# Design review: a minibinder for dodecin

The target is an archaeal dodecin.

Target sequence: MTFVKIIETIGSSPQNWEDAVQNAVEEATQLPIFKSKSKITGVNIKNFDVEVEDNRVTRFLCRVEILLE

Starting binder: DDDDGDKKILKIREYLDDDDDDDDEGYYAYIEFTKDGDDVTVKSKYTEKFLKAYDEEYNLDDLLDEIEEIKEYLELT

Structure prediction before any mutation:
């Protein structure tokens, strides 16, 4: 019997999607997650997006699900 | 809502993988935080099975404390 917790959030970076994923994970670790001192055991990428200005990509975005145990 | 682009949505799901019938319902606890300017609102849905199982294994007050702590964190950021 195991309780599973999943956090869905969006990360971003001006450089690339890899950095955007890392930023999303880092942001999630700053949440005051209940007392479990839970460890991230997996990340599921839901979607990659970008922001465009003047026909140029200016930001890389990712929507992630972060699995905690 | 790009022009209103200060909205931030954080979604948290919790579930208990105990038997096959429980898997058909998808999420057992769903908590959504929406930050819109200075306001943070919380929407939640729970199944009765989740609440009973959580309170038997842990303390349901601990779940409520976690939600409040996250809400306060979002209000500061």
């Amino acid at each position: 019997m195991t309780f599973v917790k999943i956090i869905e959030t969006i990360g971003s970076s001006p450089q690339n999607w890899e950095d955007a994923v890392q930023n999303a994970v880092e942001e999630a670790t700053q949440l005051p997650i209940f007392k479990s001192k839970s460890k991230i055991t997996g990340v599921n990428i839901k979607n990659f997006d970008v922001e465009v200005e003047d026909n140029r990509v200016t930001r890389f975005l990712c929507r992630v699900e972060i699995l905690l145990e | 809502d790009d022009d209103d682009g200060d909205k931030k949505i954080l979604k948290i799901r919790e579930y208990l993988d105990d038997d096959d019938d429980d898997d058909d319902e998808g999420y057992y606890a769903y908590i959504e935080f929406t930050k819109d300017g200075d306001d943070v609102t919380v929407k939640s849905k729970y199944t009765e099975k989740f609440l009973k199982a959580y309170d038997e294994e842990y303390n349901l007050d601990d779940l409520l404390d976690e939600i409040e702590e996250i809400k306060e964190y979002l209000e500061l950021t």

All structures and binding outcomes here come from computational prediction, and none is an experimental measurement.

## The binder's first strand

The first design combines D3Y, L10I and L16A, and is predicted to bind more tightly than the starting binder. In the N-terminal loop, Y3 reaches target L61, where aspartate had no lasting partner. On the first strand, I10 keeps leucine's contact with target L31, with a β-branched shape that generally suits strands. A16 touches only target M1, whereas leucine also covered T2 and F3. The swaps cannot be credited separately, and all three carry forward as the reference, the best design so far.

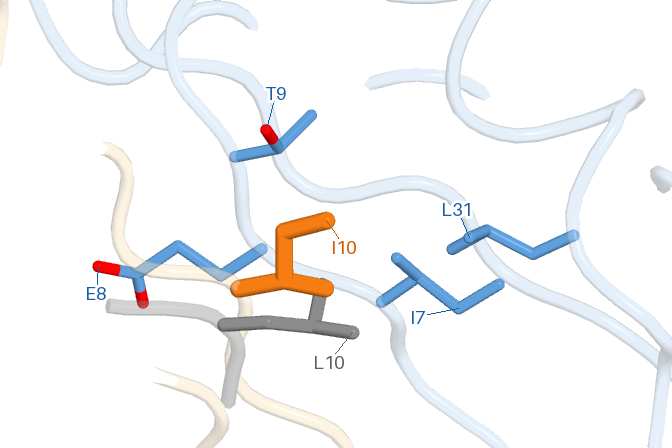
L10I beside target I7, T9 and L31, with the old side chain gray, the new one orange and target residues blue. In every panel, a dashed line is a polar contact in that particular model; a bond that most other predictions lack is treated as absent in the text.

## The second helix and target Q30 to I33

With A16N, Y54W and Y73H, predicted binding is reduced. N16 adds a hydrogen bond to the backbone of target T2, and W54, in the first helix, trades a glancing contact with target K35 for one with F3. In the second helix, H73 keeps target Q30 and L31 and adds P32. The cost may lie elsewhere, as binder I10 and Y15 lose target L31 and I6, respectively.

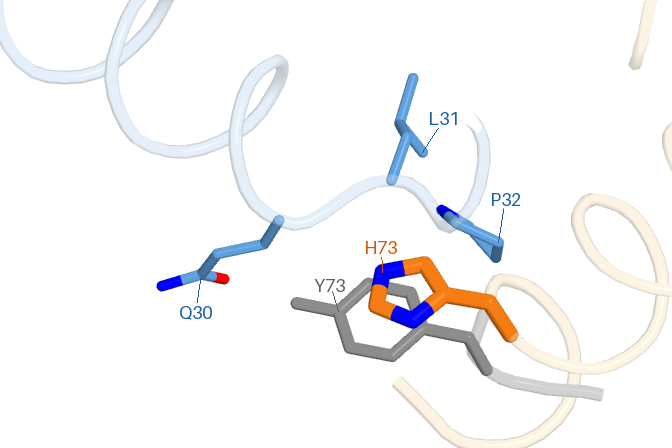
Y73H with target Q30, L31 and P32.

L74N alone is predicted to weaken binding sharply. Leucine only grazes target L31, and asparagine holds no contact, a difference that seems too small to explain the result. Possibly the leucine helps seat the second helix against the binder's core, a job a polar amide would do poorly.

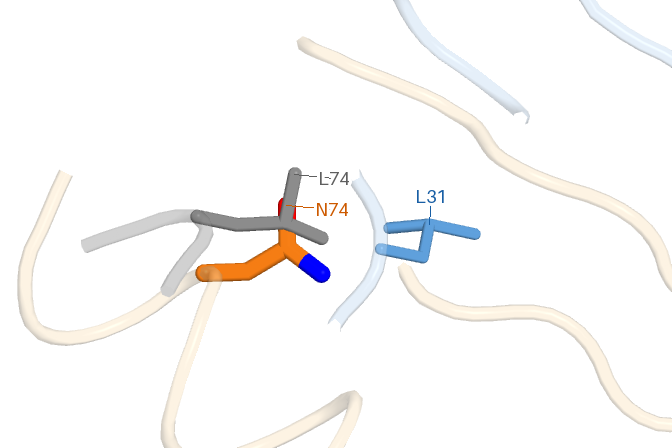
L74N near target L31.

For I70L, predicted affinity is lower. This second-helix side chain moves from target P32 to L31 and I33, while binder I12 also reaches target I33. These contacts do not account for the decline, though losing the proline contact or the β-branched shape may matter. The reference keeps I70.

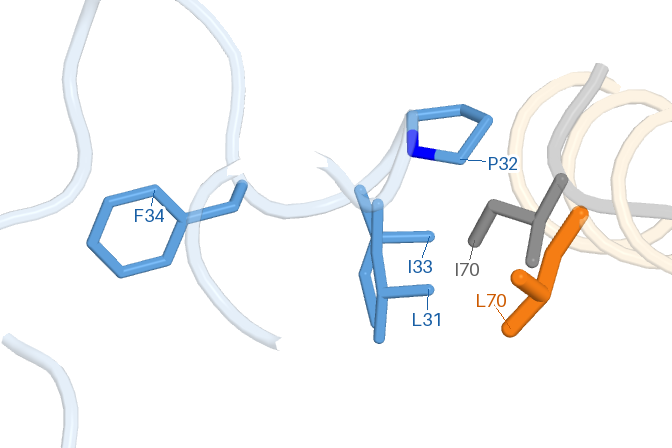
I70L among target L31, P32, I33 and F34.

## The paired strands and the neighboring helix

Together, K8Y, E14Q and I67L have a negative predicted effect. Binder K8 had a salt bridge to target E27 and hydrogen bonds to T9 and the I10 backbone; tyrosine instead hydrogen-bonds to E27 and lies against T9 and L31. Q14 exchanges target K5 for M1 while keeping F3, and position 67 stays out of contact. The pose shifts, with binder I9 replacing K11 as the backbone partner of target E8, so disturbed strand pairing is a plausible cause.

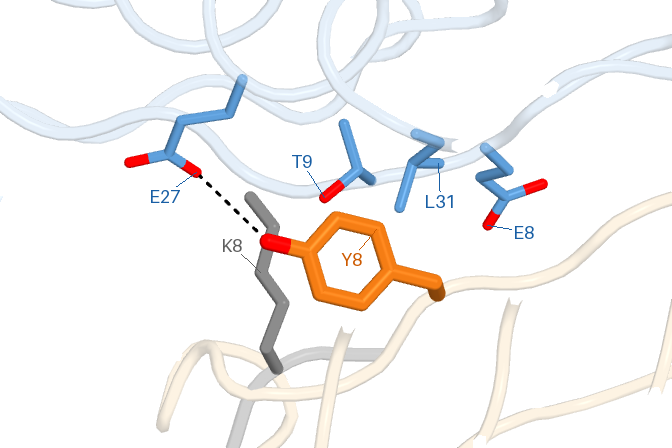
K8Y near target T9, E27 and L31, with the old binder laid onto the new pose.

A design carrying K11R, E66L and I70T is predicted to bind more tightly. R11 preserves lysine's backbone pairing and salt bridge with target E8, and remains near the like charge of target R63. L66 contacts target I33 instead of F34. Where isoleucine met only target P32, T70 spans L31 to I33 and hydrogen-bonds to the I33 backbone. Threonine's methyl and hydroxyl may suit this nonpolar patch with its accessible backbone, although its contribution is not isolated. This design becomes the reference.

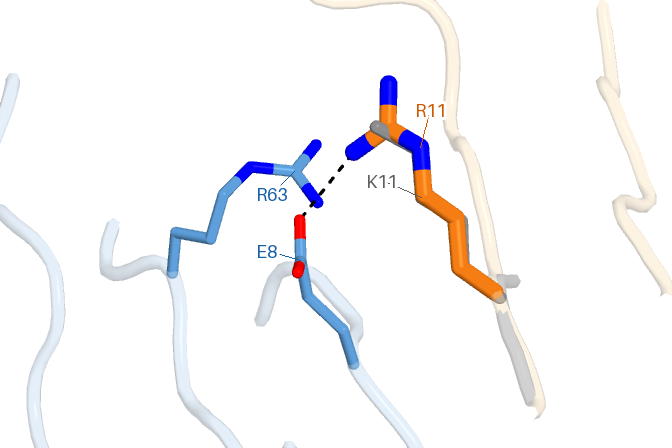
K11R with target E8 and R63.

Y15F, D17L and D61E leave predicted binding essentially unchanged. Binder positions 15 and 17 keep their backbone hydrogen bonds to target V4 and T2, which need no particular side chain. F15 adds contact with target I6 and L17 with target V4, while position 61 remains off the interface. The extra nonpolar contact brings no evident net gain, and the swaps are not kept.

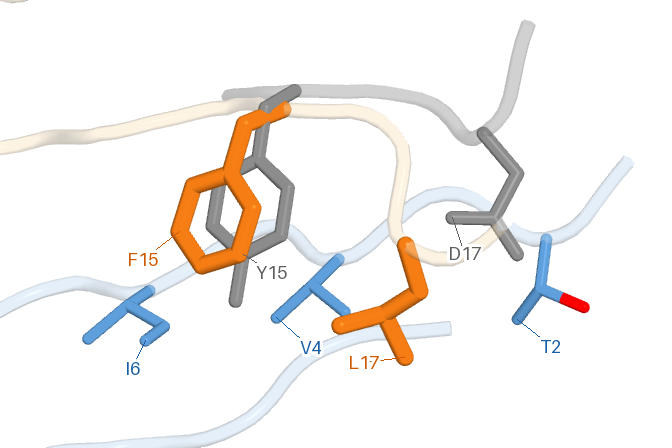
Y15F and D17L along target T2, V4 and I6.

After E14W, T70W and Y73I, predicted affinity is far lower. W14 still meets target K5, but without a complementary charge. W70 loses target L31 and the hydrogen bond to I33, while I73 retains only target P32, giving up Q30 and L31. Binder I10 and I12 also lose contact with this patch, suggesting that the altered helix fits it poorly.

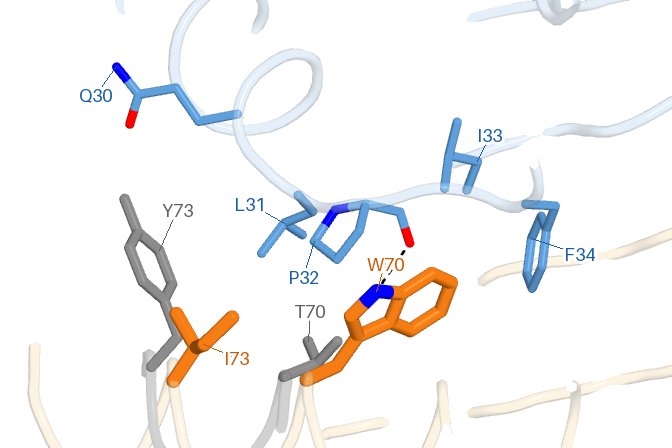
T70W and Y73I against target Q30 through F34.

On its own, K8Y makes little difference to predicted binding. The salt bridge to target E27 and the hydrogen bond to the target's I10 backbone give way to packing against that isoleucine. Lysine's polar contacts therefore look replaceable, and this swap alone may not explain the earlier decline with E14Q and I67L. The reference retains K8.

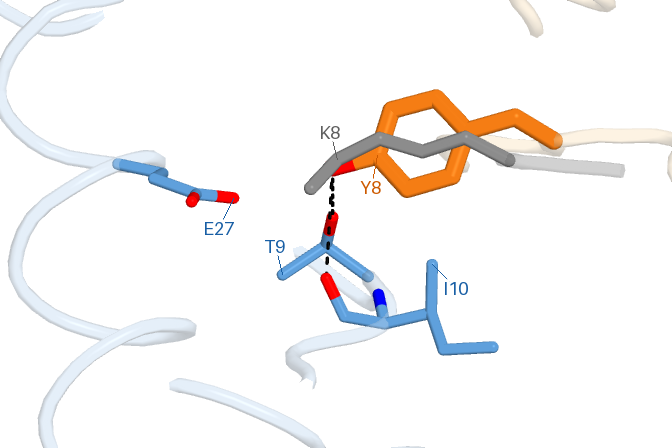
K8Y beside target T9, I10 and E27.

I12V is predicted to strengthen binding. The shorter strand residue keeps target I7 and I33 and adds K5. Binder F50 and Y54 now rest against target F3, although Y27 moves from target F3 to M1 and D17 loses its backbone bond to target T2. Trimming a carbon while keeping the β-branch may let the surfaces settle together better. V12 joins the reference.

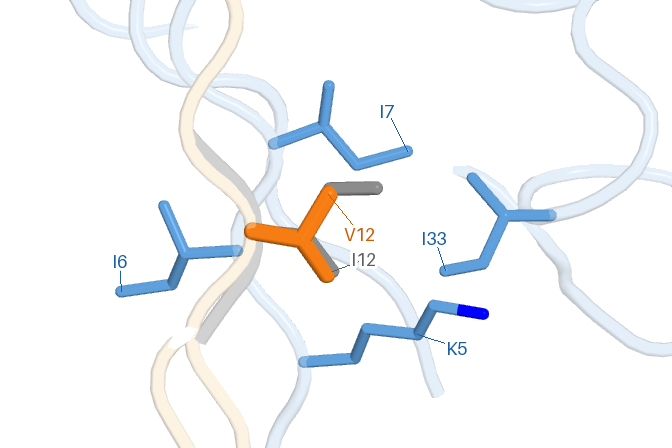
I12V with target K5, I7 and I33.

## The N-terminal loop

The D2L design is predicted to bind more weakly. Aspartate had no persistent partner, whereas leucine lies across target E8, T9, I10 and R63. Meanwhile, binder R11 loses its packing against target E8, and V12 loses target K5 and I33. Although binder D17 regains its backbone bond, the loop's new contacts seem to come at the expense of the central strand.

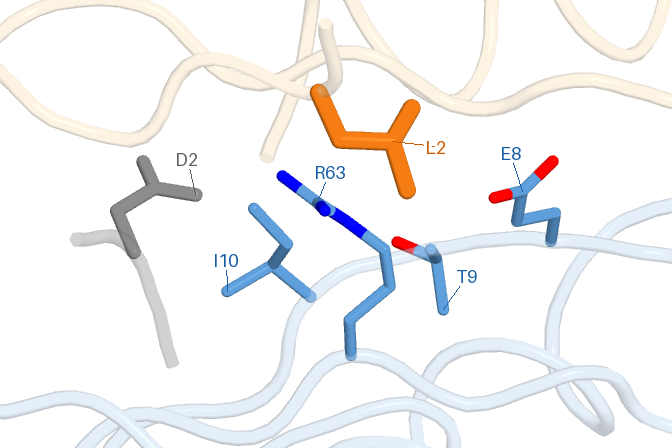
D2L near target E8, T9, I10 and R63, with the old binder superimposed on the new pose.

## Around target L31 and I33

Predicted binding is about the same with L66E, which restores the starting residue. Leucine touches target P32 and I33; glutamate keeps I33 and forms a salt bridge with K35. Charge pairing may offset the lost nonpolar contact, which also suggests that E66L was not the main source of the earlier gain. The reference keeps L66.

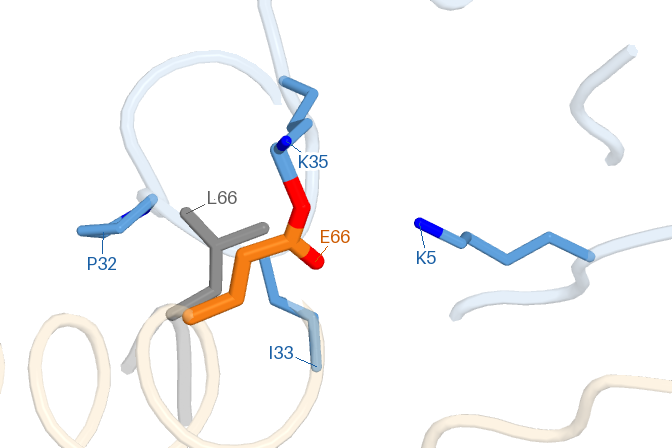
L66E among target K5, P32, I33 and K35.

Combining I10K, D17Y and L66M lowers predicted affinity. K10 hydrogen-bonds to target T9 but brings a charge beside nonpolar L31. Y17 gains backbone pairing with target T2 and contact with V4, while M66 keeps target I33 and loses P32. Along the strand, binder K8, V12 and Y15 lose side-chain interactions with target E27, I7 and V4, respectively. Those losses may outweigh the gains, but no single swap can be blamed.

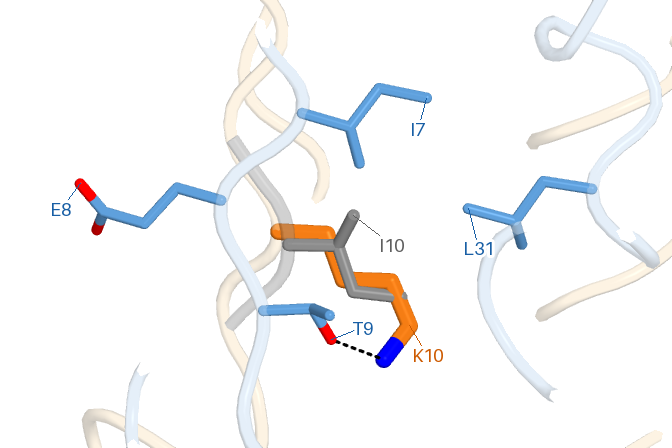
I10K beside target I7, T9 and L31.

## Target F3 and the nonpolar face of the interface

The predicted effect of F50L is negative. Both side chains reach target F3 from the first helix, so the contacts alone do not explain it. An aromatic ring may cover that phenylalanine more fully, or better support the binder's own core.

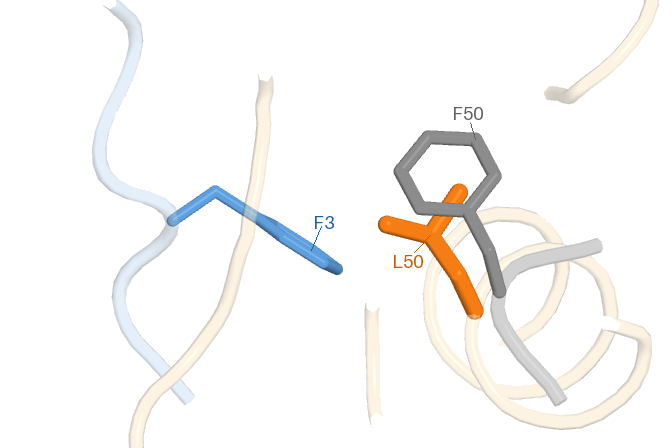
F50L next to target F3.

With I10M, predicted affinity holds roughly level. Methionine keeps target T9 and L31 and extends to I7, but binder V12 loses target I7 and T70 loses target L31. The longer side chain appears mainly to redistribute packing, and the reference stays with isoleucine.

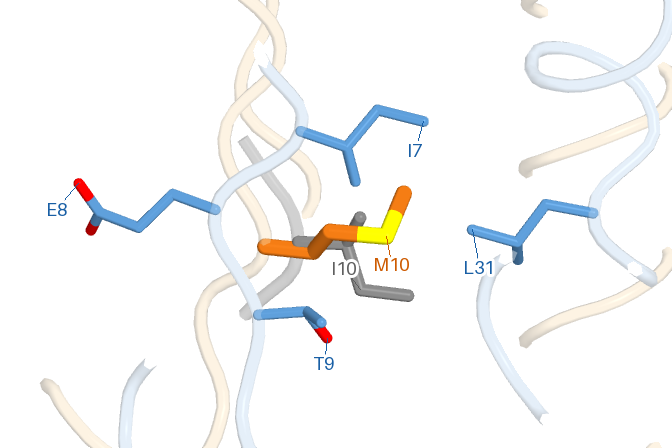
I10M with target I7, T9 and L31.

A16V, F50K and L66I greatly reduce predicted binding. V16 keeps target M1 but loses F3, and K50 leaves F3 without finding another partner. I66 makes the same contacts as leucine. Binder Y27 and E57 also lose interactions with target M1. A charge in place of the ring at position 50 plausibly disrupts this nonpolar cluster, consistent with F50L, though the other swaps may contribute.

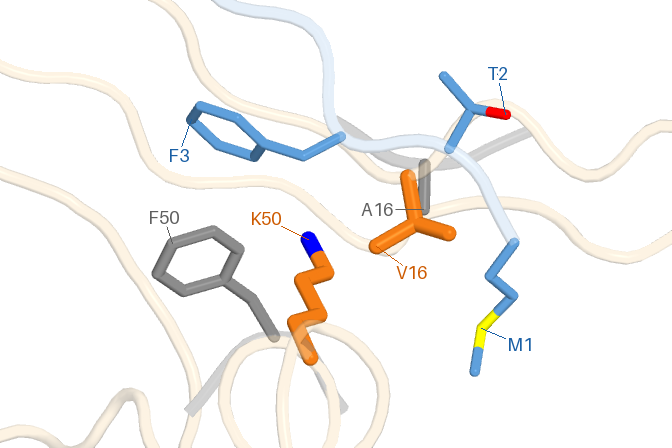
A16V and F50K around target M1, T2 and F3.

The design with D6N, Y54F and T70Y is predicted to bind far more weakly. In the reference, loop residue D6 has no stable partner, Y54 meets target F3, and T70 fits against target L31 to I33. The new complex is too uncertain for its contacts to be read. Crowding at position 70 would agree with the T70W design, but neither large ring is tested alone.

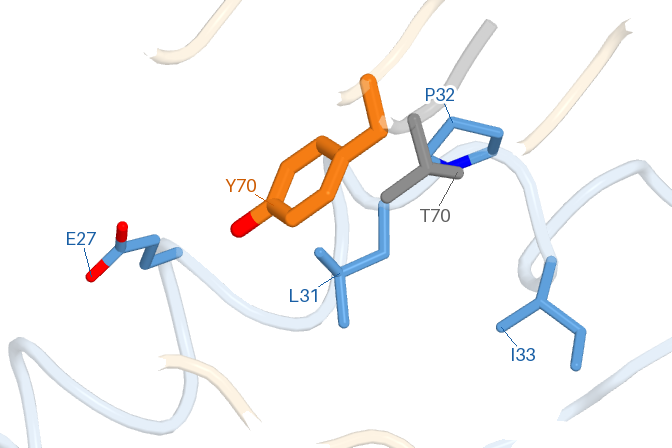
T70Y with target E27, L31, P32 and I33.

## The whole interface

The best design overall is the reference established by I12V. It carries D3Y, L10I, K11R, I12V, L16A, E66L and I70T, and is predicted to bind far more tightly than the starting binder.

Final binder: DDYDGDKKIIRVREYADDDDDDDDEGYYAYIEFTKDGDDVTVKSKYTEKFLKAYDEEYNLDDLLDLIEETKEYLELT

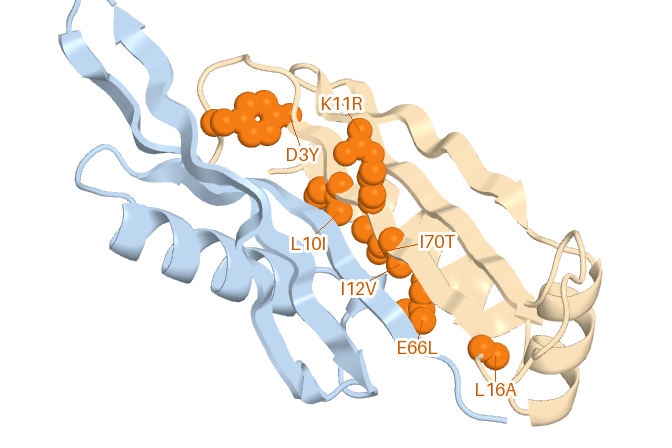
The final complex, with the target pale blue, the binder pale orange and side chains that differ from the start as orange spheres.

The predictions favor a binder strand whose positions 11, 13 and 15 pair with the backbone of target E8, I6 and V4. In the best design, basic side chains at 11 and 13 form salt bridges to target E8, with R13 also reaching target E65. On the strand's other face, valine is preferred to isoleucine at 12, the only gain traced to a single swap, and position 10 accepts isoleucine or methionine.

Two nonpolar patches complete the modelled interface. Around target F3, the predictions favor phenylalanine at binder position 50, accompanied by Y54 and a small residue at 16. Against target Q30 to I33, they favor leucine at binder position 74 and a compact, β-branched residue at 70, with threonine there and tyrosine at 73 supported only by combined swaps. Binder positions 8 and 66 tolerate either the charged or the uncharged residues tested singly.

The predictions argue against large rings at 70, polar replacements at 50 or 74, and added peripheral contacts that loosen the central strand.